The target is the antitoxin of a type II RES/Xre toxin-antitoxin system from Agriterribacter sp., possibly just one domain of it: MKRKKKKPVKDKPEDFESKVEEPLAVYGNVHMLPVTDGFSYKKFEKIAAFAPFTQREWGAILHLSEKTLQRYARDNSFFEGIYADRILHIGELIDLGRETFTDMDAFYRWLKREKNILGIKLGFSALTSTKGIQLLIEEMDRIQQGIFI

The starting design is a 67-residue minibinder: SLIQAVINAYLFYKEQPDYLVEVLVIRFNPQGVKDTEEEVIEMLRKEAPPQYFEEIKKVIKKVYKEL

In silico complex, binder last:
């Protein structure tokens, strides 16, 4: 995949630029993203384009008003780290949803369904907390693997 | 194997029967399960713990209605 360099240094040889980095943020690891200078609204839009969520729902997930999100869209504002971390965590969830479900409507219905996973009730509001998001990711992993322990 | 996953899912989710059906539909759809309902039930008869067979059979019938 590709990779980027903030400071390309040389010109010549291919081995200085060609690169495969990219398994991209989604497949790559969360730790690779915090190195960038900032998490702009345009970067968020790339993740959100694959999500089934409305702007109101994104506001709930991020704990931001719709008006704040609209202003960020207009100004291409940068999200502070805590919001950027949540967006990336949701990105991981979305990628698993795209792998686990036949379509995003099925994924969206599953997210909204009240369910009990390991003694914890999880519905859509689980997306508003780090623990809830992680439990949903783990549940999709169990479903994909067919290993229910 | 598919049947082991079905049995394990039943044991894990049997207190949530409607969700169990959803889980198995989710697992069956992406793989394009080619076995018929009857073939799955017959494999289940041979491999499931006898005390759970009829309950799992009911689940499989519901799963195939959703597919």
């Amino acid at each position: 995949m590709k990779r980027k360099k903030k400071k390309p240094v040389k010109d010549k040889p291919e081995d200085f630029e060609s690169k495969v980095e990219e398994p991209l943020a989604v497949y790559g690891n969360v730790h690779m993203l915090p190195v960038t200078d900032g998490f702009s609204y345009k970067k968020f839009e790339k993740i959100a384009a694959f999500a089934p969520f409305t702007q109101r729902e994104w506001g709930a997930i991020l704990h931001l008003s719709e008006k704040t999100l609209q202003r960020y869209a207009r100004d291409n504002s940068f999200f502070e780290g805590i919001y950027a971390d949540r967006i990336l965590h949701i990105g991981e969830l979305i990628d698993l949803g795209r792998e686990t479900f036949t379509d995003m409507d099925a994924f969206y219905r599953w997210l909204k369904r009240e369910k009990n996973i390991l003694g914890i009730k999880l519905g859509f509001s689980a997306l508003t907390s780090t623990k809830g998001i992680q439990l949903l990711i783990e549940e999709m992993d169990r479903i994909q693997q067919g290993i229910f322990i | 194997s598919l049947i082991q996953a079905v049995i394990n899912a039943y044991l894990f989710y049997k207190e949530q029967p409607d969700y169990l059906v959803e889980v198995l539909v989710i697992r069956f759809n992406p793989q394009g399960v080619k076995d018929t309902e009857e073939e799955v039930i017959e494999m289940l008869r041979k491999e499931a713990p006898p005390q759970y067979f009829e309950e799992i059979k009911k689940v499989i019938k519901k799963v195939y209605k959703e597919l």

The site combines a hydrophobic surface, including the target's F101, W110, L118, I143 and F148, with polar and charged residues such as R113, N116 and E139. The binder meets it with its first two helices and the loop between them. All structures and outcomes here are computed, with each substitution's effect inferred from a prediction of the complex rather than measured. Each mutant is built on and compared with the best design so far, called the reference.

## Q16K

Q16, in the binder's loop, rests against the target's N116 and hydrogen bonds to its backbone. Q16K yields a binder that is predicted to grip the target less firmly than the reference. The mutant has no reliable placement on the target, so its contacts can't be read. Lysine may be a poor stand-in for glutamine's shorter, neutral amide.

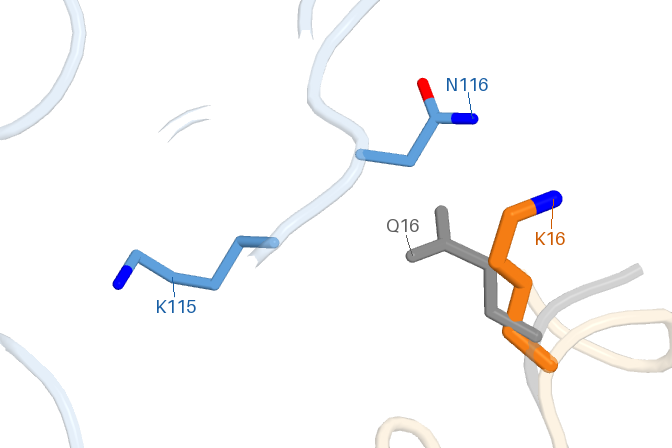
Q16K beside the target's K115 and N116, with the old side chain in gray, the new one in orange and target residues in blue. Here and below, any dashes link polar atoms that lie close in one sampled model; the description keeps to bonds found in a majority of the models.

## Q16R

Q16R puts arginine in place of the same glutamine and its bond to N116. This variant's predicted affinity sinks far below the reference, again without a trustworthy pose. Arginine has hydrogen bond donors to spare, so geometry or charge may be the obstacle, especially with the target's positive K115 nearby.

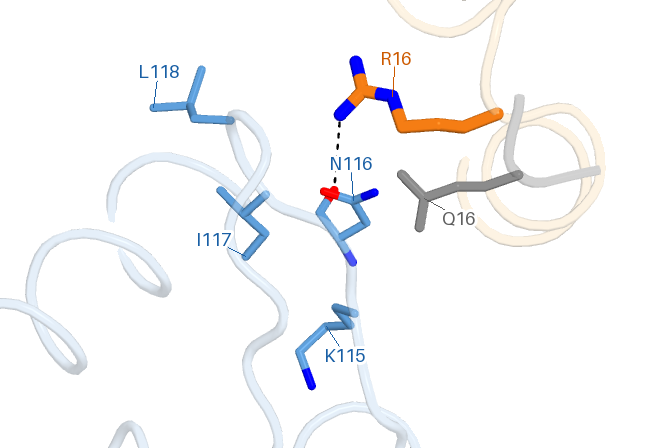
Q16R with the target's K115, N116, I117 and L118.

## V23L

V23, in the binder's second helix, sits against the target's I143 and F148. What is modeled here is V23L, and it appears to impair binding.

Leucine touches the same residues, but the binder's I26 loses the target's T100, and the binder's R27 loses its hydrogen bond to the I143 backbone. The larger side chain probably nudges the helix out of position.

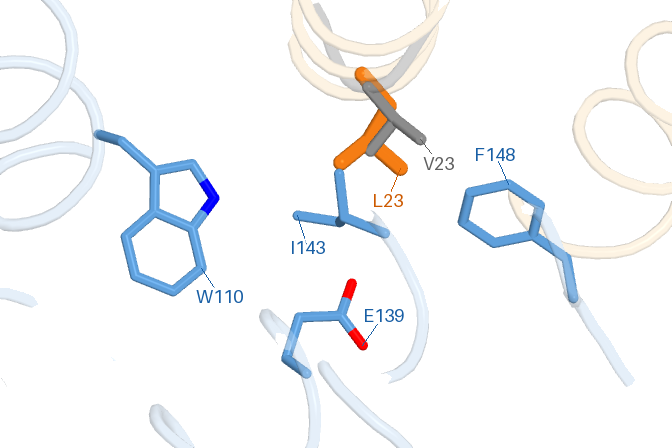
V23L among the target's W110, E139, I143 and F148.

## E15G

E15 lies in the binder's loop and has no consistent contact with the target. Swap in E15G and the design ends up a much stronger binder in the prediction, so it becomes the reference.

Glycine makes no steady contact either, but the binder's F12 now reaches the target's R142, and the binder's R27 settles against I143 and F148. The effect looks indirect. Glycine allows backbone angles that other residues find difficult, which may help the loop seat both helices.

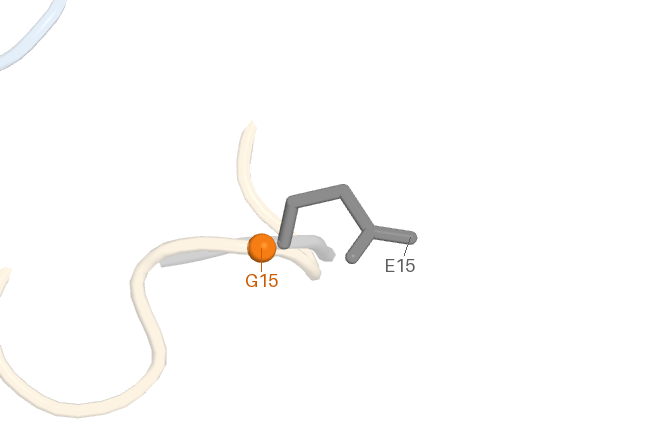
E15G, with no target residue close enough to be drawn.

## A9L

A9, in the binder's first helix, lies against the target's F148. For predicted binding, A9L is strongly detrimental.

Leucine touches G146 instead. The binder's N8 gains a hydrogen bond to the G146 backbone and its R27 meets Q144, but its F12, E22 and V23 lose the target's I149, W110 and F148, respectively. There seems to be room for only a small side chain, with anything as large as leucine shifting the interface.

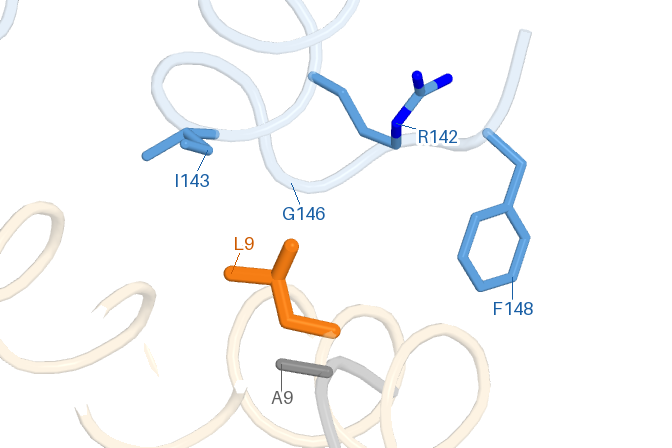
A9L near the target's R142, I143, G146 and F148.

## Y13R

Also in the first helix, the binder's Y13 hydrogen bonds to the target's E139 and leans on both E139 and F148. Y13R gives a binder expected to hold the target far less firmly than the reference.

Arginine forms a salt bridge with E139, but brings its positive charge close to the target's R142 and gives up the F148 contact. The binder's F12 and V23 lose hydrophobic contacts too. A salt bridge apparently can't repay the loss of the ring and the likely repulsion.

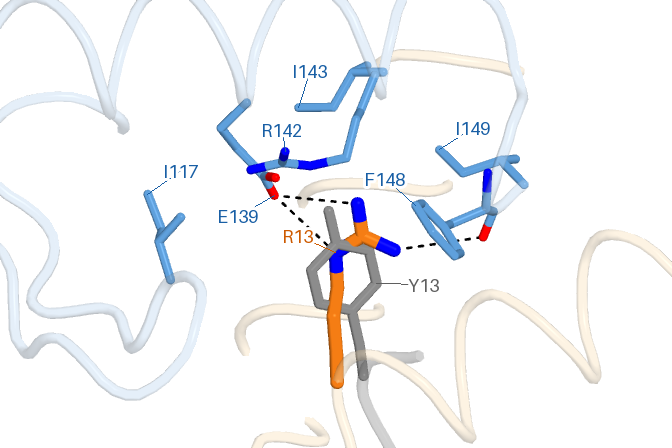
Y13R with the target's I117, E139, R142, I143, F148 and I149.

## E22R

E22, in the binder's second helix, touches the target's W110 and forms a salt bridge with R113. The E22R variant's computed affinity falls well below the reference.

The new arginine sits near R113, and the binder's R27 slips off F148. Turning an attraction into a repulsion is the likely cause.

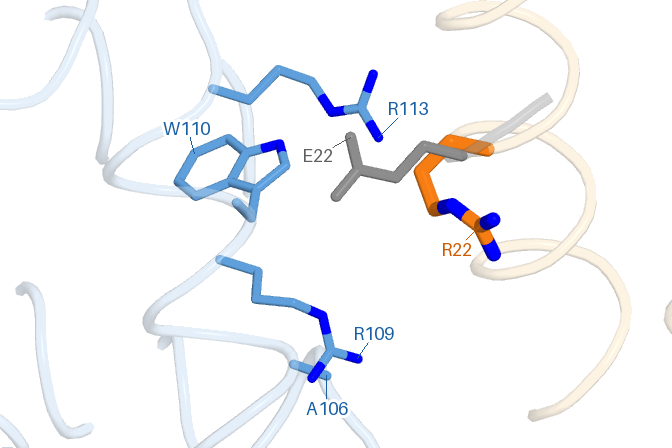
E22R alongside the target's A106, R109, W110 and R113.

## Y19A

The binder's Y19, early in the second helix, hydrogen bonds to the target's W110 and E139 and nestles against W110, R113, K115 and I117. Modeling Y19A suggests that it severely impairs binding.

No dependable pose emerges. Alanine removes the ring and the hydroxyl together, so this mutant can't tell us which matters more.

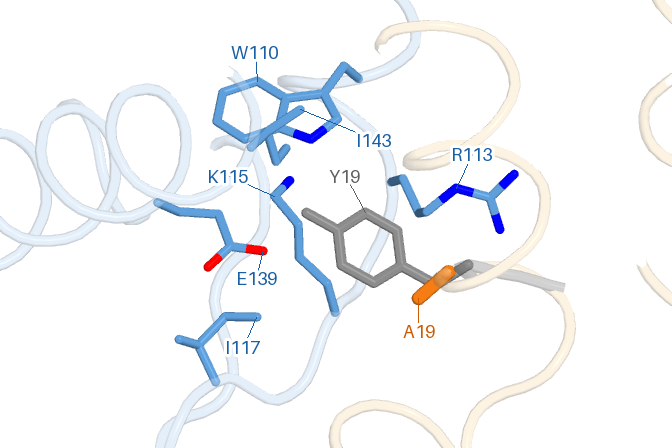
Y19A laid onto the reference pose, with the target's W110, R113, K115, I117, E139 and I143.

## Y13K

Y13K replaces the binder tyrosine that bonds to the target's E139 and touches F148. With lysine there, the design is predicted to be a much weaker binder.

Its position on the target is uncertain. Like arginine, lysine offers E139 an opposite charge, but it also lacks an aromatic ring and would presumably sit near R142. Both results suggest that this spot suits a neutral aromatic donor.

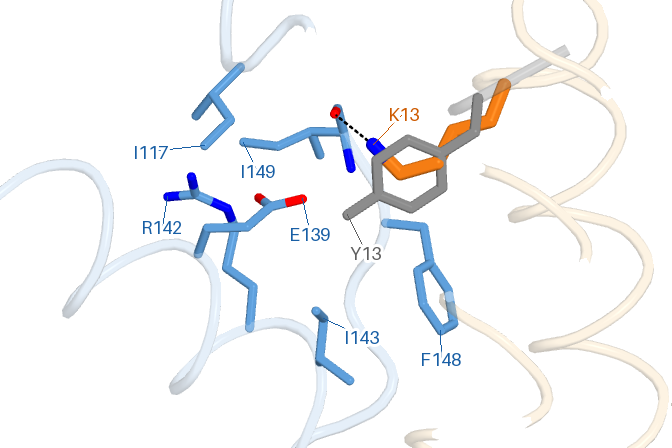
Y13K with the target's I117, E139, R142, I143, F148 and I149.

## D18N

D18, near the start of the binder's second helix, only grazes the target's R113. D18N is detrimental to modeled binding.

Asparagine grazes R113 too. The binder's F12 and Y13 pick up the target's I147 while losing I149 and F148, respectively, and its E22 loses W110. The local contacts don't explain this, though aspartate's charge may help at a distance, by attracting R113 or stabilizing the start of the helix.

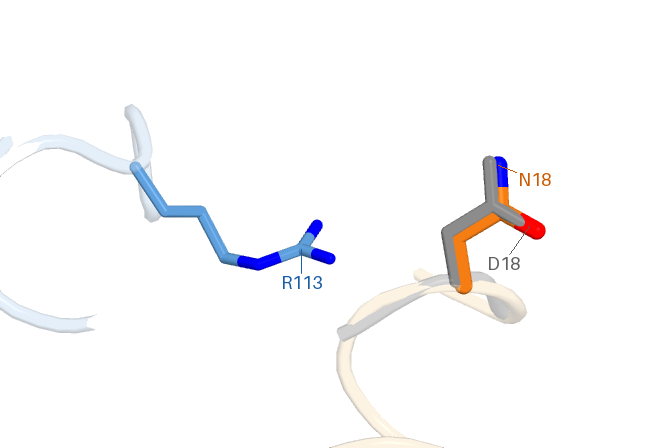
D18N and the target's R113.

## I26W

The binder's I26, in the second helix, fits against the target's T100, F101 and I143. I26W produces a binder whose predicted grip is far weaker than that of the reference.

Tryptophan keeps F101 and I143 but loses T100. The binder's E22 parts from W110, and its R27 loses both its packing and its hydrogen bond with I143. The ring system is probably too bulky for the helix to lie close.

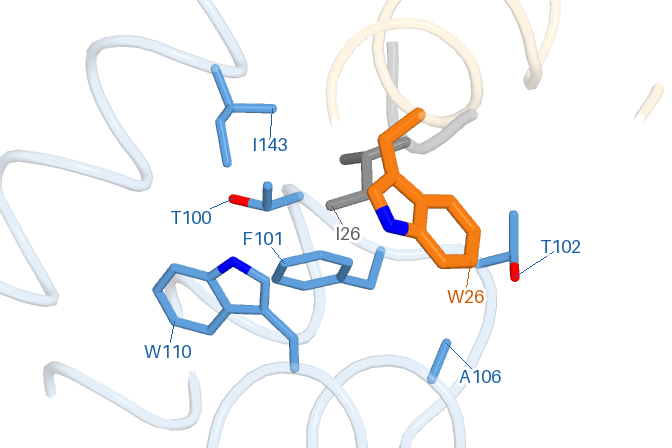
I26W among the target's T100, F101, T102, A106, W110 and I143.

## Y19H

Y19H puts a smaller ring in place of the binder tyrosine that bonds to the target's W110 and E139. This variant's expected affinity drops far below the reference, and the complex can't be modeled with confidence.

Histidine is aromatic and can hydrogen bond, but it may be too short to reach tyrosine's partners.

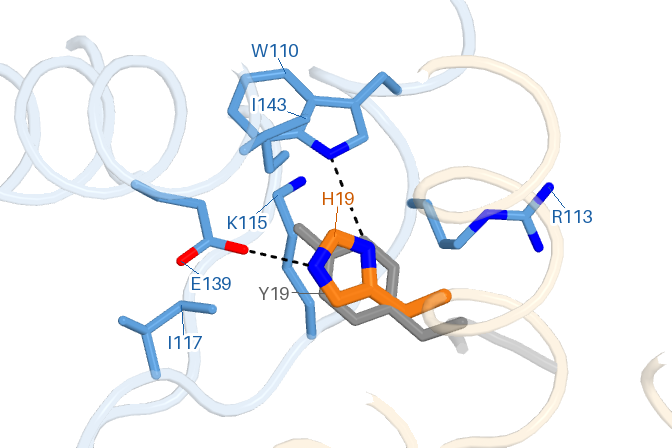
Y19H with the target's W110, R113, K115, I117, E139 and I143.

## Q16L

Q16L offers a hydrophobic replacement for the loop glutamine that bonds to the target's N116 backbone. In the model, it appears to impair binding greatly.

Leucine still touches N116 but can't make the hydrogen bond. The binder's Y19 trades packing on R113 for E139, and its R27 loses F148. Taken with lysine and arginine, this suggests that the position needs a neutral polar group at the right reach.

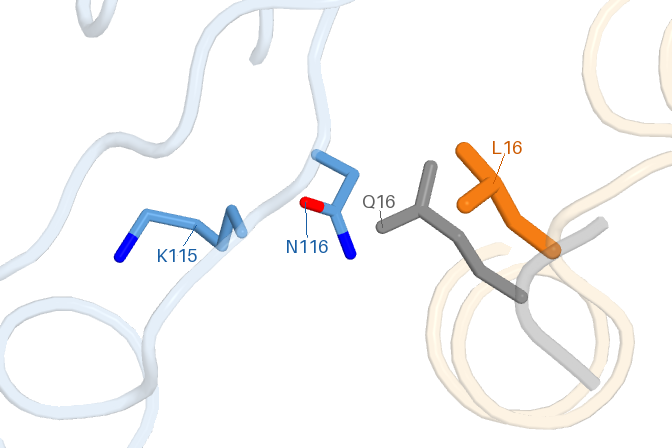
Q16L beside the target's K115 and N116.

## R27Y

R27, in the binder's second helix, hydrogen bonds to the backbone of the target's I143 and Q144 and touches I143, G146 and F148. Swap in R27Y and the predicted result is a stronger binder. This becomes the reference, carrying E15G with it.

Tyrosine lies against I143 and G146 without the hydrogen bonds or the F148 contact, and the binder's I26 loses T100. The contacts alone don't account for the gain. Perhaps a rigid ring covers this surface at less cost than a flexible, charged arginine.

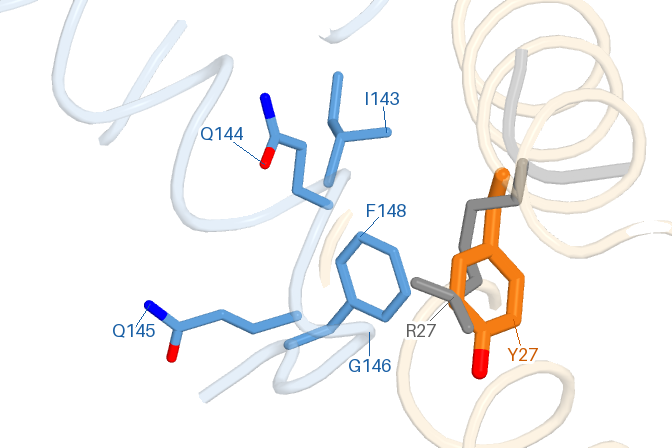
R27Y with the target's I143, Q144, Q145, G146 and F148.

## Y19Q

In the current reference, the binder's Y19 still bonds to the target's W110 and E139 and rests on R113 and K115. For computed binding, Y19Q is highly detrimental, and no convincing pose is found.

Glutamine can donate and accept hydrogen bonds, yet it fares badly, as alanine and histidine do. The site seems to need tyrosine's combination of ring, length and hydroxyl.

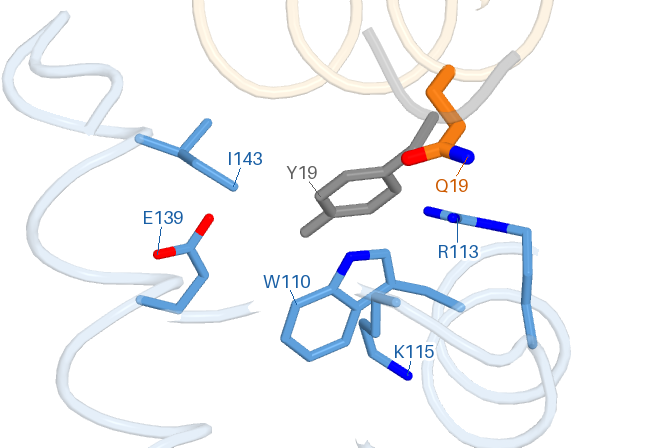
Y19Q with the target's W110, R113, K115, E139 and I143.

## P30Y

P30, further along the binder's second helix, only brushes the target's T100 in the reference. P30Y yields a binder predicted to grip the target much more firmly, and it becomes the reference.

Tyrosine hydrogen bonds to the target's E99 and packs against E99, T100 and Q144. The binder's I26 regains T100, and its A5 touches G146. The ring probably fills unused space at the edge of the site, and removing proline may also relax the helix.

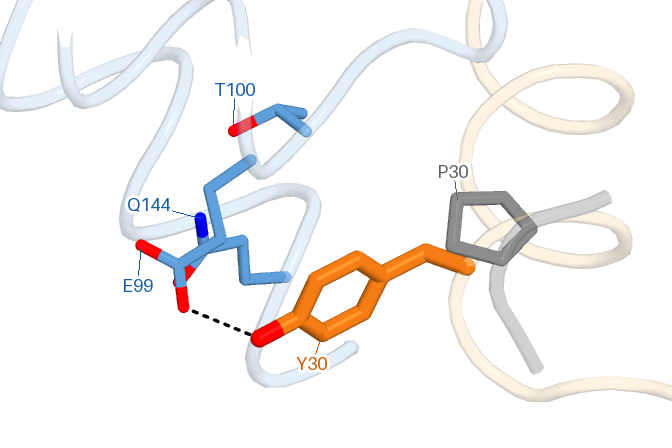
P30Y with the target's E99, T100 and Q144.

## What this target wants

The best design overall combines E15G, R27Y and P30Y, and is predicted to bind far better than the start, with a confidently modeled interface: SLIQAVINAYLFYKGQPDYLVEVLVIYFNYQGVKDTEEEVIEMLRKEAPPQYFEEIKKVIKKVYKEL

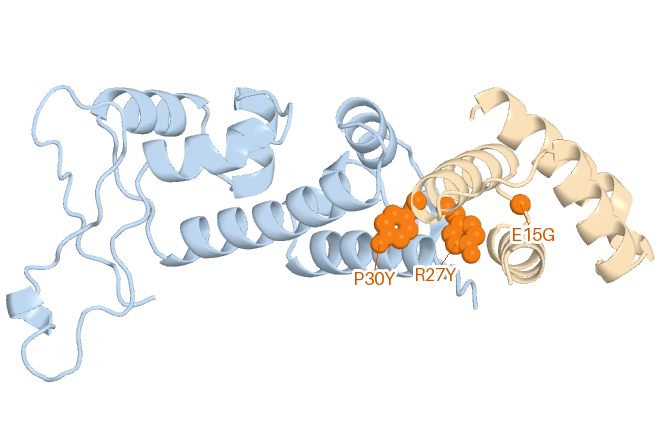
The final complex, with the target in pale blue, the binder in pale orange and the side chains that differ from the start as orange spheres.

The predictions favor tyrosines at binder positions 13 and 19, both bonding to the target's E139, with Y19 also reaching W110. They favor glutamine at 16 for the N116 backbone, and acidic residues at 22 and, less strongly, 18, near R113.

Against the target's F101, I143 and F148, they favor compact hydrophobic side chains, namely the binder's A9, V23 and I26. The binder's F12 covers L118, R142, F148 and I149, though it is never varied. Larger rings suit positions 27 and 30, where tyrosines cover the target's I143 and G146 and reach E99, T100 and Q144. Glycine is favored at loop position 15, even without a contact of its own.

The changes to avoid, by these predictions, are extra bulk at binder positions 9, 23 and 26, positive charge at 13, 16 and 22, and substitutions that give up the hydrogen bonds of Q16 or Y19.